The target is a bacterial histidine kinase, or possibly one domain of it: MSRTVMIVDDSLFMRKILRGILVENGYIVAAEAGSGIEAMRNLHTYHPDIILLDIILPDSNGLDLLESIIKACPTSHVVVCSSIGQQMVMQKSLDLGAKAFIQKPFTPEKVAEVLHNLED

The starting design is a minibinder: MSEKEREIEELEARLRRIEEEGNRLLEKGYQEFLAIRAASSGSEDERDAKAFSAAKRFAEENGETAMRFLILYASYLEVVRRIEELERELQ

Modelled complex:
């Protein structure tokens, strides 16, 4: 059974790269969002299995958005995918309930590995 | 700062430039589509003529856009793999 993914990242280039990686690895990209507002608006429509979240977004505090997403969709696995590399930010993301953290830049293999490890 | 760390910084700067180029490529196509769609209002005859012109222009630009995107993506991945290699060598 294919898992569904929502991609949240303000970069069209990054979303197109991530979509390609996900489709090649058997995931369904159910939604994309370029902002925190768009992500929250679409969240109830899709109930994605996985949310790939960049915490650097033009309209939101990314850690506050992460917390809001987890509260709104507690059955979804949130994976943070961001260029922020500070250990404190990565640890805070996990403490708030993110299942994993992928630091940009990433390879397709890293993304696939992280998502594979989410399988129950 | 070591030579490998300096090289990683230069490669990261190159990734940012590739991403910026990719975003300009994709956004330009999207903005052109939105402009054509907005201009498609009006009488039925005007909408038909604009829809035909929009479809033709969109098809022509999407082929070039796809090729340019693939080139940018290949370059992006090459740089990412080089950064990964250098980071392993620093361990």
């Amino acid at each position: 059974m294919s898992r569904t993914v929502m991609i949240v990242d303000d970069s069209l280039f990054m979303r197109k790269i991530l979509r390609g990686i996900l489709v090649e690895n058997g995931y369904i990209v159910a939604a994309e969002a370029g902002s925190g507002i768009e992500a929250m608006r679409n969240l109830h429509t899709y109930h994605p299995d996985i949310i790939l979240l960049d915490i650097i977004l033009p309209d939101s505090n990314g850690l506050d958005l992460l917390e809001s997403i987890i509260k709104a969709c507690p059955t979804s696995h949130v994976v943070v995918c961001s260029s922020i590399g500070q250990q404190m930010v990565m640890q805070k993301s996990l403490d708030l309930g993110a299942k994993a953290f992928i630091q940009k830049p990433f390879t397709p293999e890293k993304v696939a590995e992280v998502l594979h490890n989410l399988e129950d | 700062m070591s030579e490998k760390e300096r090289e990683i910084e230069e490669l990261e700067a190159r990734l940012r430039r590739i991403e910026e180029e990719g975003n300009r490529l994709l956004e330009k196509g999207y903005q052109e589509f939105l402009a054509i769609r907005a201009a498609s209002s009006g009488s039925e005859d005007e909408r038909d003529a604009k829809a035909f012109s929009a479809a033709k222009r969109f098809a022509e630009e999407n082929g070039e856009t796809a090729m340019r995107f693939l080139i940018l993506y290949a370059s992006y991945l090459e740089v990412v793999r080089r950064i990964e290699e250098l980071e392993r060598e620093l361990q």

All structures and effects on binding here are computed rather than measured, so any of them may be mistaken.

## N23D

What happens if N23D turns an amide on the binder's first helix into an acid? The replacement is expected to make little difference, and the starting design remains the template on which variants are built.

Aspartate is shaped much like asparagine, and it keeps the hydrogen bonds to target S11 and to the backbone of L12 and F13. Nearby, binder E19 rests against S11 but also comes close to the like charge of target D9, so small gains and costs may cancel.

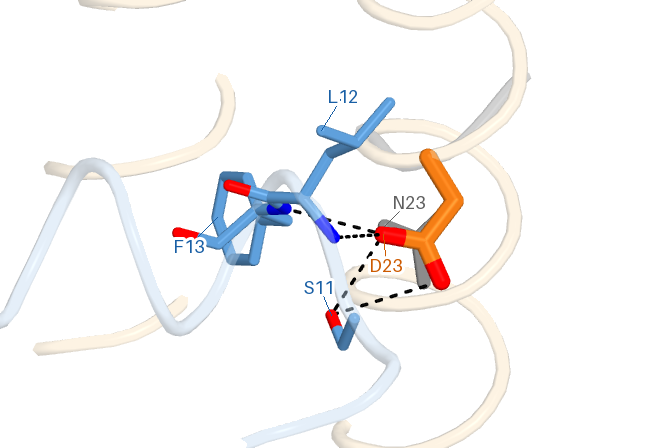
N23D, with the old side chain in gray, the new one in orange, and target S11, L12 and F13 in blue. Dashes in these pictures mark polar contacts in a single prediction; a bond that most other predictions lack is treated as absent in the text.

## Y30H

Does a smaller ring further along the first helix, Y30H, change anything? It is expected to help a great deal, and this variant becomes the template.

The tyrosine has no lasting contact with the target, whereas the histidine lies against target L12. Perhaps the compact ring fits beside this hydrophobic leucine where the longer one cannot, though that contact may not explain the whole gain.

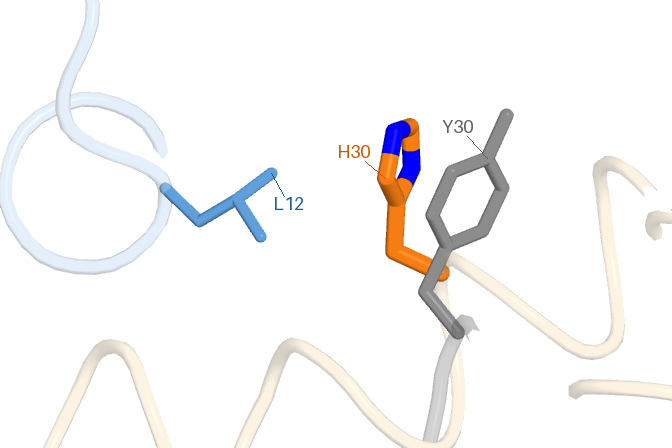
Y30H beside target L12.

## E19I

What if E19I trades a charge on the first helix for a branched hydrocarbon? This is expected neither to help nor to hurt, so the template keeps E19.

Isoleucine still meets target F13 and M14 but cannot make the glutamate's hydrogen bond to S11. Elsewhere, binder Y76 gains contact with target M14 and a hydrogen bond to the backbone of F106, while binder V80 leaves target T107. The exchange appears roughly even.

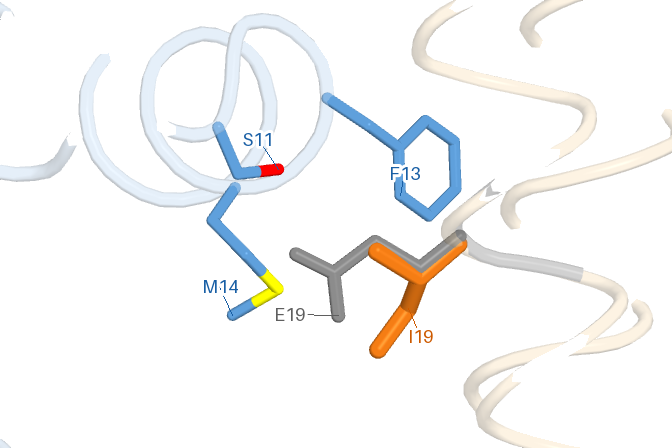
E19I with target S11, F13 and M14.

## V80T

On the third helix, how does V80T fare, with a hydroxyl in place of a methyl? No real change is expected, and valine stays.

Threonine has nearly the same branched shape and remains against target P105 and F106, although contact with T107 is lost. Shape may count for more here than a purely hydrocarbon surface.

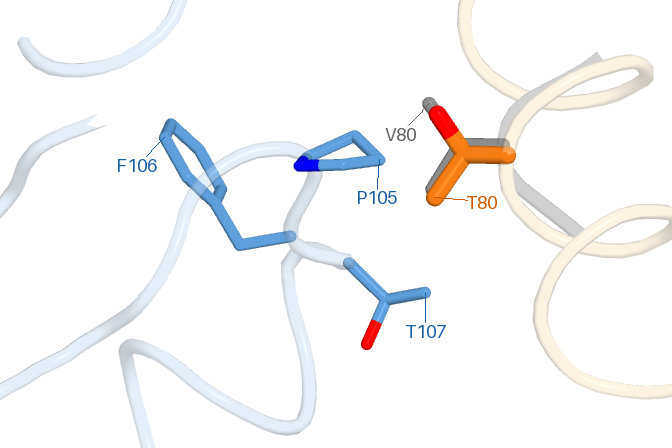
V80T next to target P105, F106 and T107.

## F69E

Suppose F69E swaps an aromatic ring on the third helix for an acid: what follows? The variant is expected to hurt binding and is set aside.

The phenylalanine lies against target F13 and K16. Glutamate forms a salt bridge with the lysine but gives up F13, and binder V80 loses target P105. A charge pair that must compete with water probably cannot repay the loss of ring-to-ring contact.

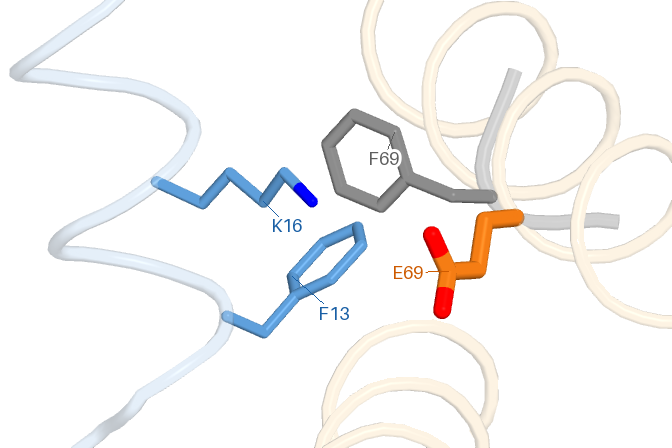
F69E with target F13 and K16.

## Y76W

What does a larger ring, Y76W, do on the third helix? Binding is expected to stay about level, and the template retains tyrosine.

Tryptophan keeps the contacts with target F13 and I17 and extends to F106 and P108. Binder E27 also settles against target L12, and binder E84 touches and hydrogen-bonds to target T107, while binder V80 loses target P105. A longer list of contacts need not mean a better prediction.

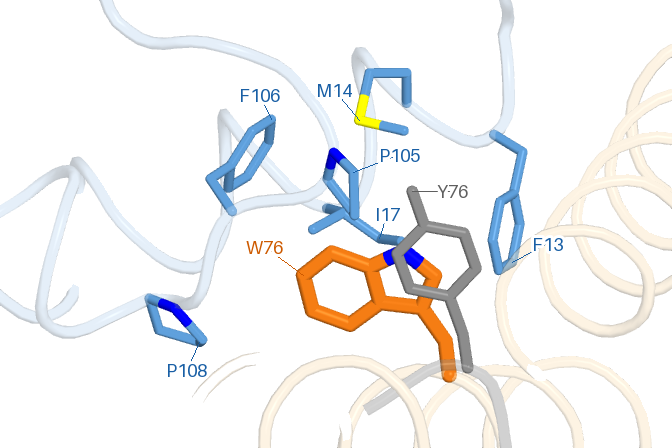
Y76W among target F13, I17, F106 and P108.

## Y76T

And what of a small side chain at the same position, Y76T? This one is expected to hurt severely, so Y76 stays.

The variant cannot be placed on the target with any confidence, which leaves no new contacts to describe. Threonine is probably too short to cover target F13 and I17 as tyrosine does. Since tryptophan is tolerated, the position seems to call for a large ring.

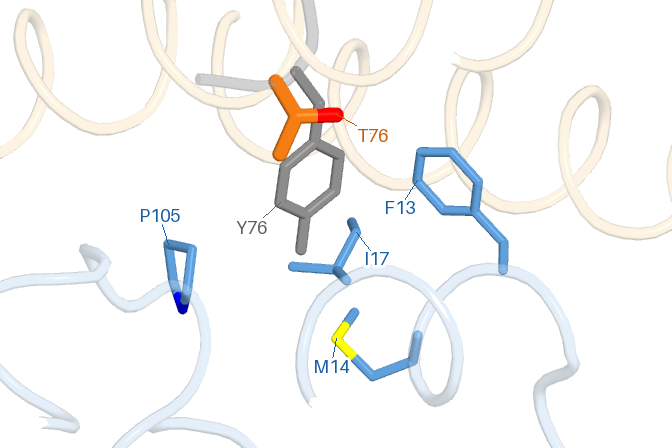
Y76T with target F13, M14, I17 and P105.

## I83V

How much does one carbon matter when I83V removes it late in the third helix? The replacement is expected to hurt a great deal, and isoleucine is kept.

Both side chains only graze target P105, so the contacts do not explain the result. An effect on the binder's own helix packing is possible, but that is conjecture.

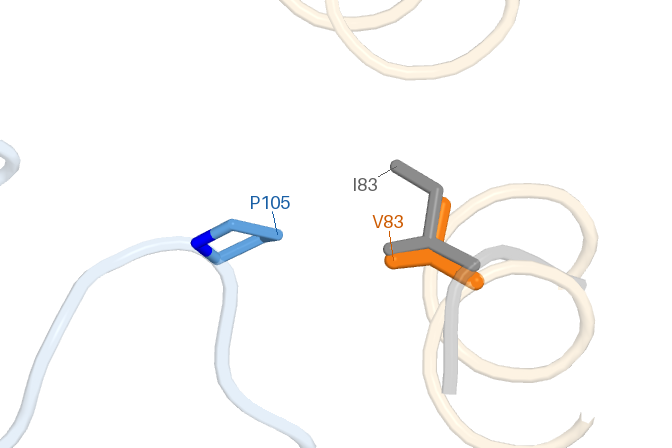
I83V near target P105.

## F69N

What happens with a neutral polar residue at binder position 69, F69N? It is expected to hurt, and the template is unchanged.

Asparagine only brushes target F13 and loses the ring's contact with K16. On the first helix, binder N23 also sits less snugly against target S11. Since this replacement carries no charge, the missing ring is the likely problem it shares with F69E.

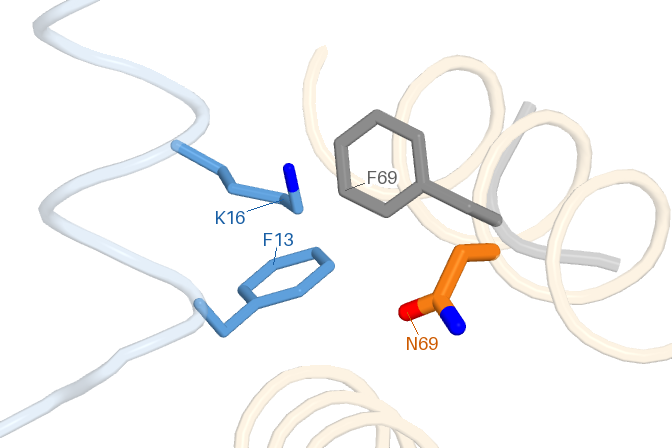
F69N beside target F13 and K16.

## E84T

Near the end of the third helix, what comes of shortening and neutralizing a side chain with E84T? The change is expected to hurt, so glutamate remains.

Either residue makes only glancing contact with target T107, which leaves the cause unclear. Threonine generally suits a helix less well than glutamate, and that may contribute.

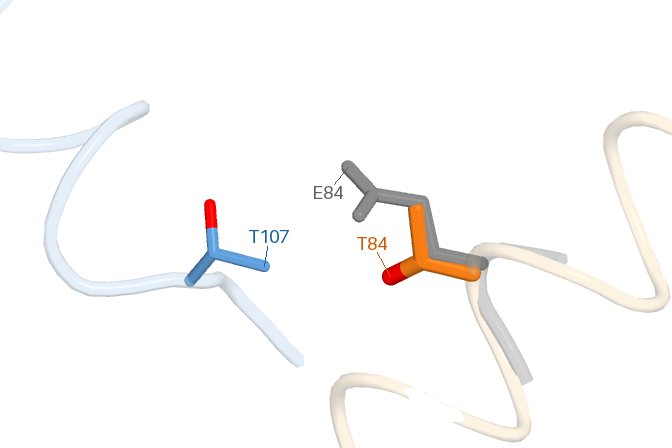
E84T near target T107.

## Y73D

How does an acid in the middle of the third helix, Y73D, compare with the ring? This replacement is expected to hurt and is not carried forward.

Aspartate keeps the tyrosine's contact with target I17 and adds a salt bridge to K16, but binder F69 comes away from target F13. As with F69E, pairing with the lysine coincides with losing contact at F13. A carboxylate is also probably a poorer neighbor than a ring for the hydrophobic I17.

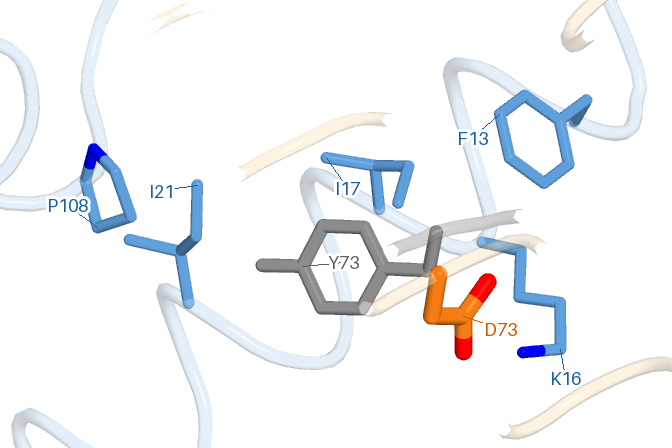
Y73D with target F13, K16, I17, I21 and P108.

## F69D

What if binder position 69 takes the shorter acid, through F69D? Here the replacement is expected to hurt badly, and F69 is retained.

Aspartate loses target F13 and scarcely reaches K16. It brings a charge to a largely hydrophobic patch without the salt bridge that glutamate makes, which may be why the predicted cost is greater.

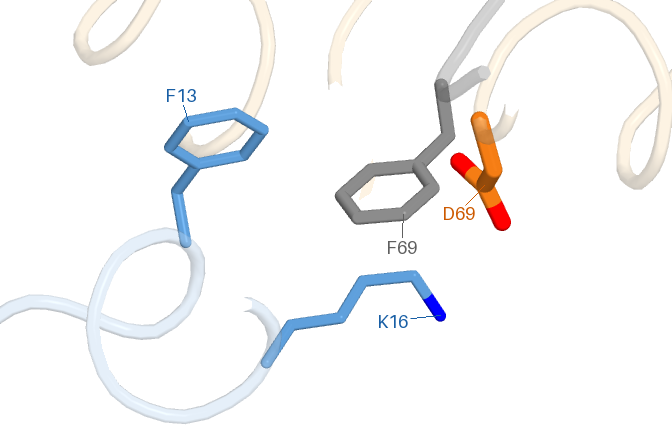
F69D with target F13 and K16.

## F69I

Does a hydrophobic side chain, F69I, behave differently? It too is expected to hurt, leaving the template as it is.

Isoleucine makes only faint contact with target F13 and none with K16. Binder Y76 gains target M14, as it does in the other F69 variants, and binder E84 gains target T107, but these evidently do not compensate. The reach and flat face of phenylalanine seem to matter beyond hydrophobicity alone.

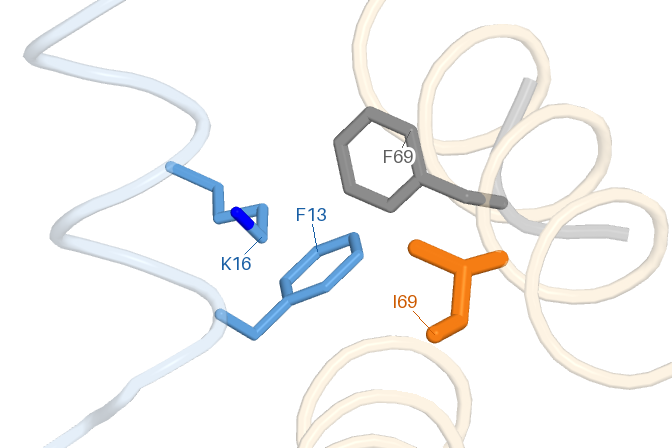
F69I alongside target F13 and K16.

## D45R

What does reversing a charge on the binder's second helix, D45R, bring? It is expected to help, and the variant becomes the template, carrying both H30 and R45.

The aspartate has no stable contact with the target. Arginine reaches a separate patch, lying against target T45 and Y46 and hydrogen-bonding to the backbone of T45, while binder D48 gains a hydrogen bond to target Y46. Its length and hydrogen-bond donors probably let it widen the interface, with no salt bridge involved.

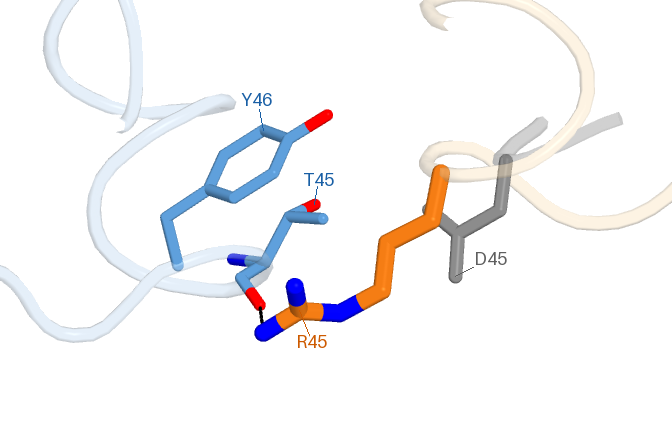
Binder D45R with target T45 and Y46, the old binder laid onto the new pose.

## N23D on the new template

Does N23D act differently now that H30 and R45 are present? Again, little change is expected, and asparagine stays.

The hydrogen bonds to target S11 and the backbone of L12 and F13 persist. Binder D23 and E19 both gain close contact with S11, but E19 once more approaches the negative charge of target D9. Either short polar side chain seems able to serve this site.

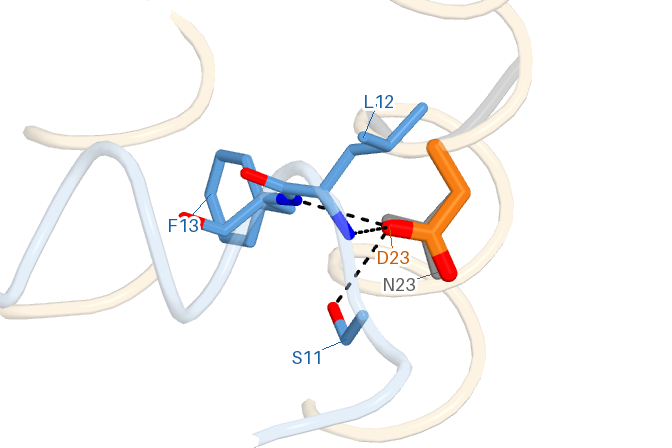
N23D with target S11, L12 and F13.

## E27A

What follows when E27A trims a first-helix side chain to a methyl? The effect is expected to be negligible, and the template keeps E27.

Glutamate and alanine alike only skim target L12. There is apparently little interaction to lose, and alanine sits comfortably in a helix.

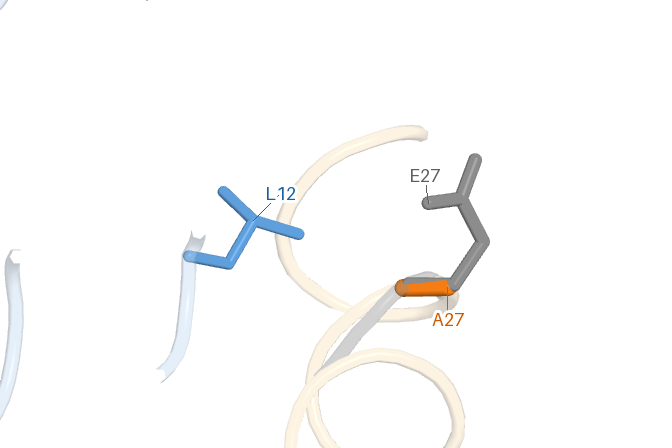
E27A near target L12.

## L26E

One residue earlier, what does a charge do in L26E? It is expected to hurt greatly, so leucine is kept.

Leucine nestles against target L12, F13 and K16. Glutamate holds on to L12 and forms a salt bridge with K16, but loses F13. As in F69E and Y73D, the charge pair seems a poor return for uncovering part of that ring.

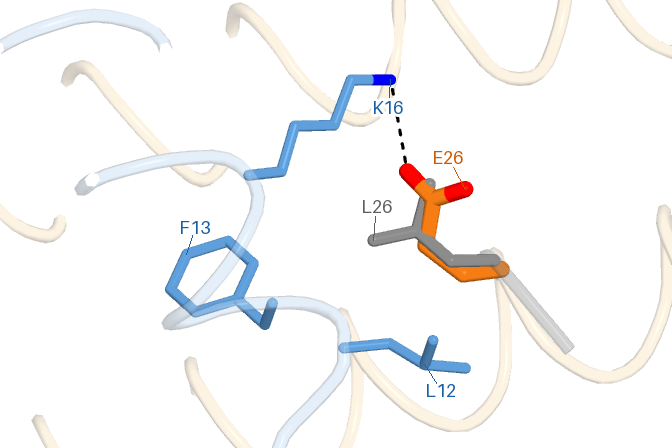
L26E among target L12, F13 and K16.

## What the target asks of a binder

The best design carries Y30H and D45R, which together are expected to help greatly relative to the start, and its interface is modelled with confidence. Its sequence is: MSEKEREIEELEARLRRIEEEGNRLLEKGHQEFLAIRAASSGSERERDAKAFSAAKRFAEENGETAMRFLILYASYLEVVRRIEELERELQ

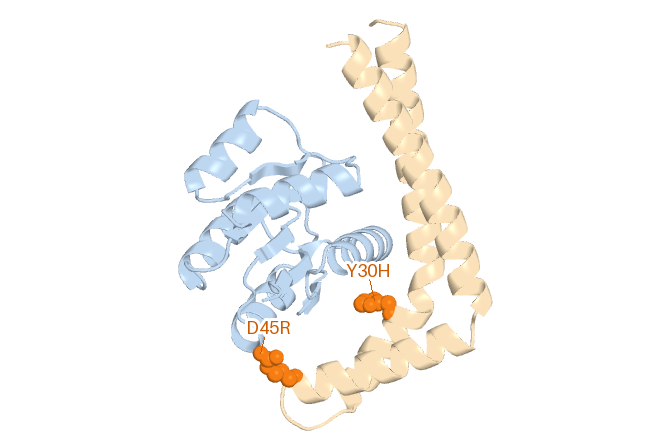
The whole final complex, with the target in pale blue, the binder in pale orange and the side chains that differ from the start as orange spheres.

The predictions favor a hydrophobic cover over target F13 and its neighbors L12 and I17. On the binder, that means leucine at 26, phenylalanine at 69, tyrosine at 73 and a large aromatic residue at 76, with I18 and L72 also meeting F13. Histidine at 30 is strongly preferred to tyrosine beside target L12.

Around this center, they favor asparagine or aspartate at binder position 23, bonding to target S11 and the adjoining backbone, and arginine at binder position 45, reaching target T45 and Y46. Binder L15, L77 and V80 meet the target stretch from P105 to P108, and binder R81 pairs with target E109, though of these only V80 is varied. Binder positions 19, 27 and 80 tolerate the replacements tried.

The predictions argue against shrinking the central aromatic residues and against gaining a salt bridge to target K16 at the expense of contact with F13. They also favor keeping binder I83 and E84, whose replacements are expected to hurt even though both hardly touch the target.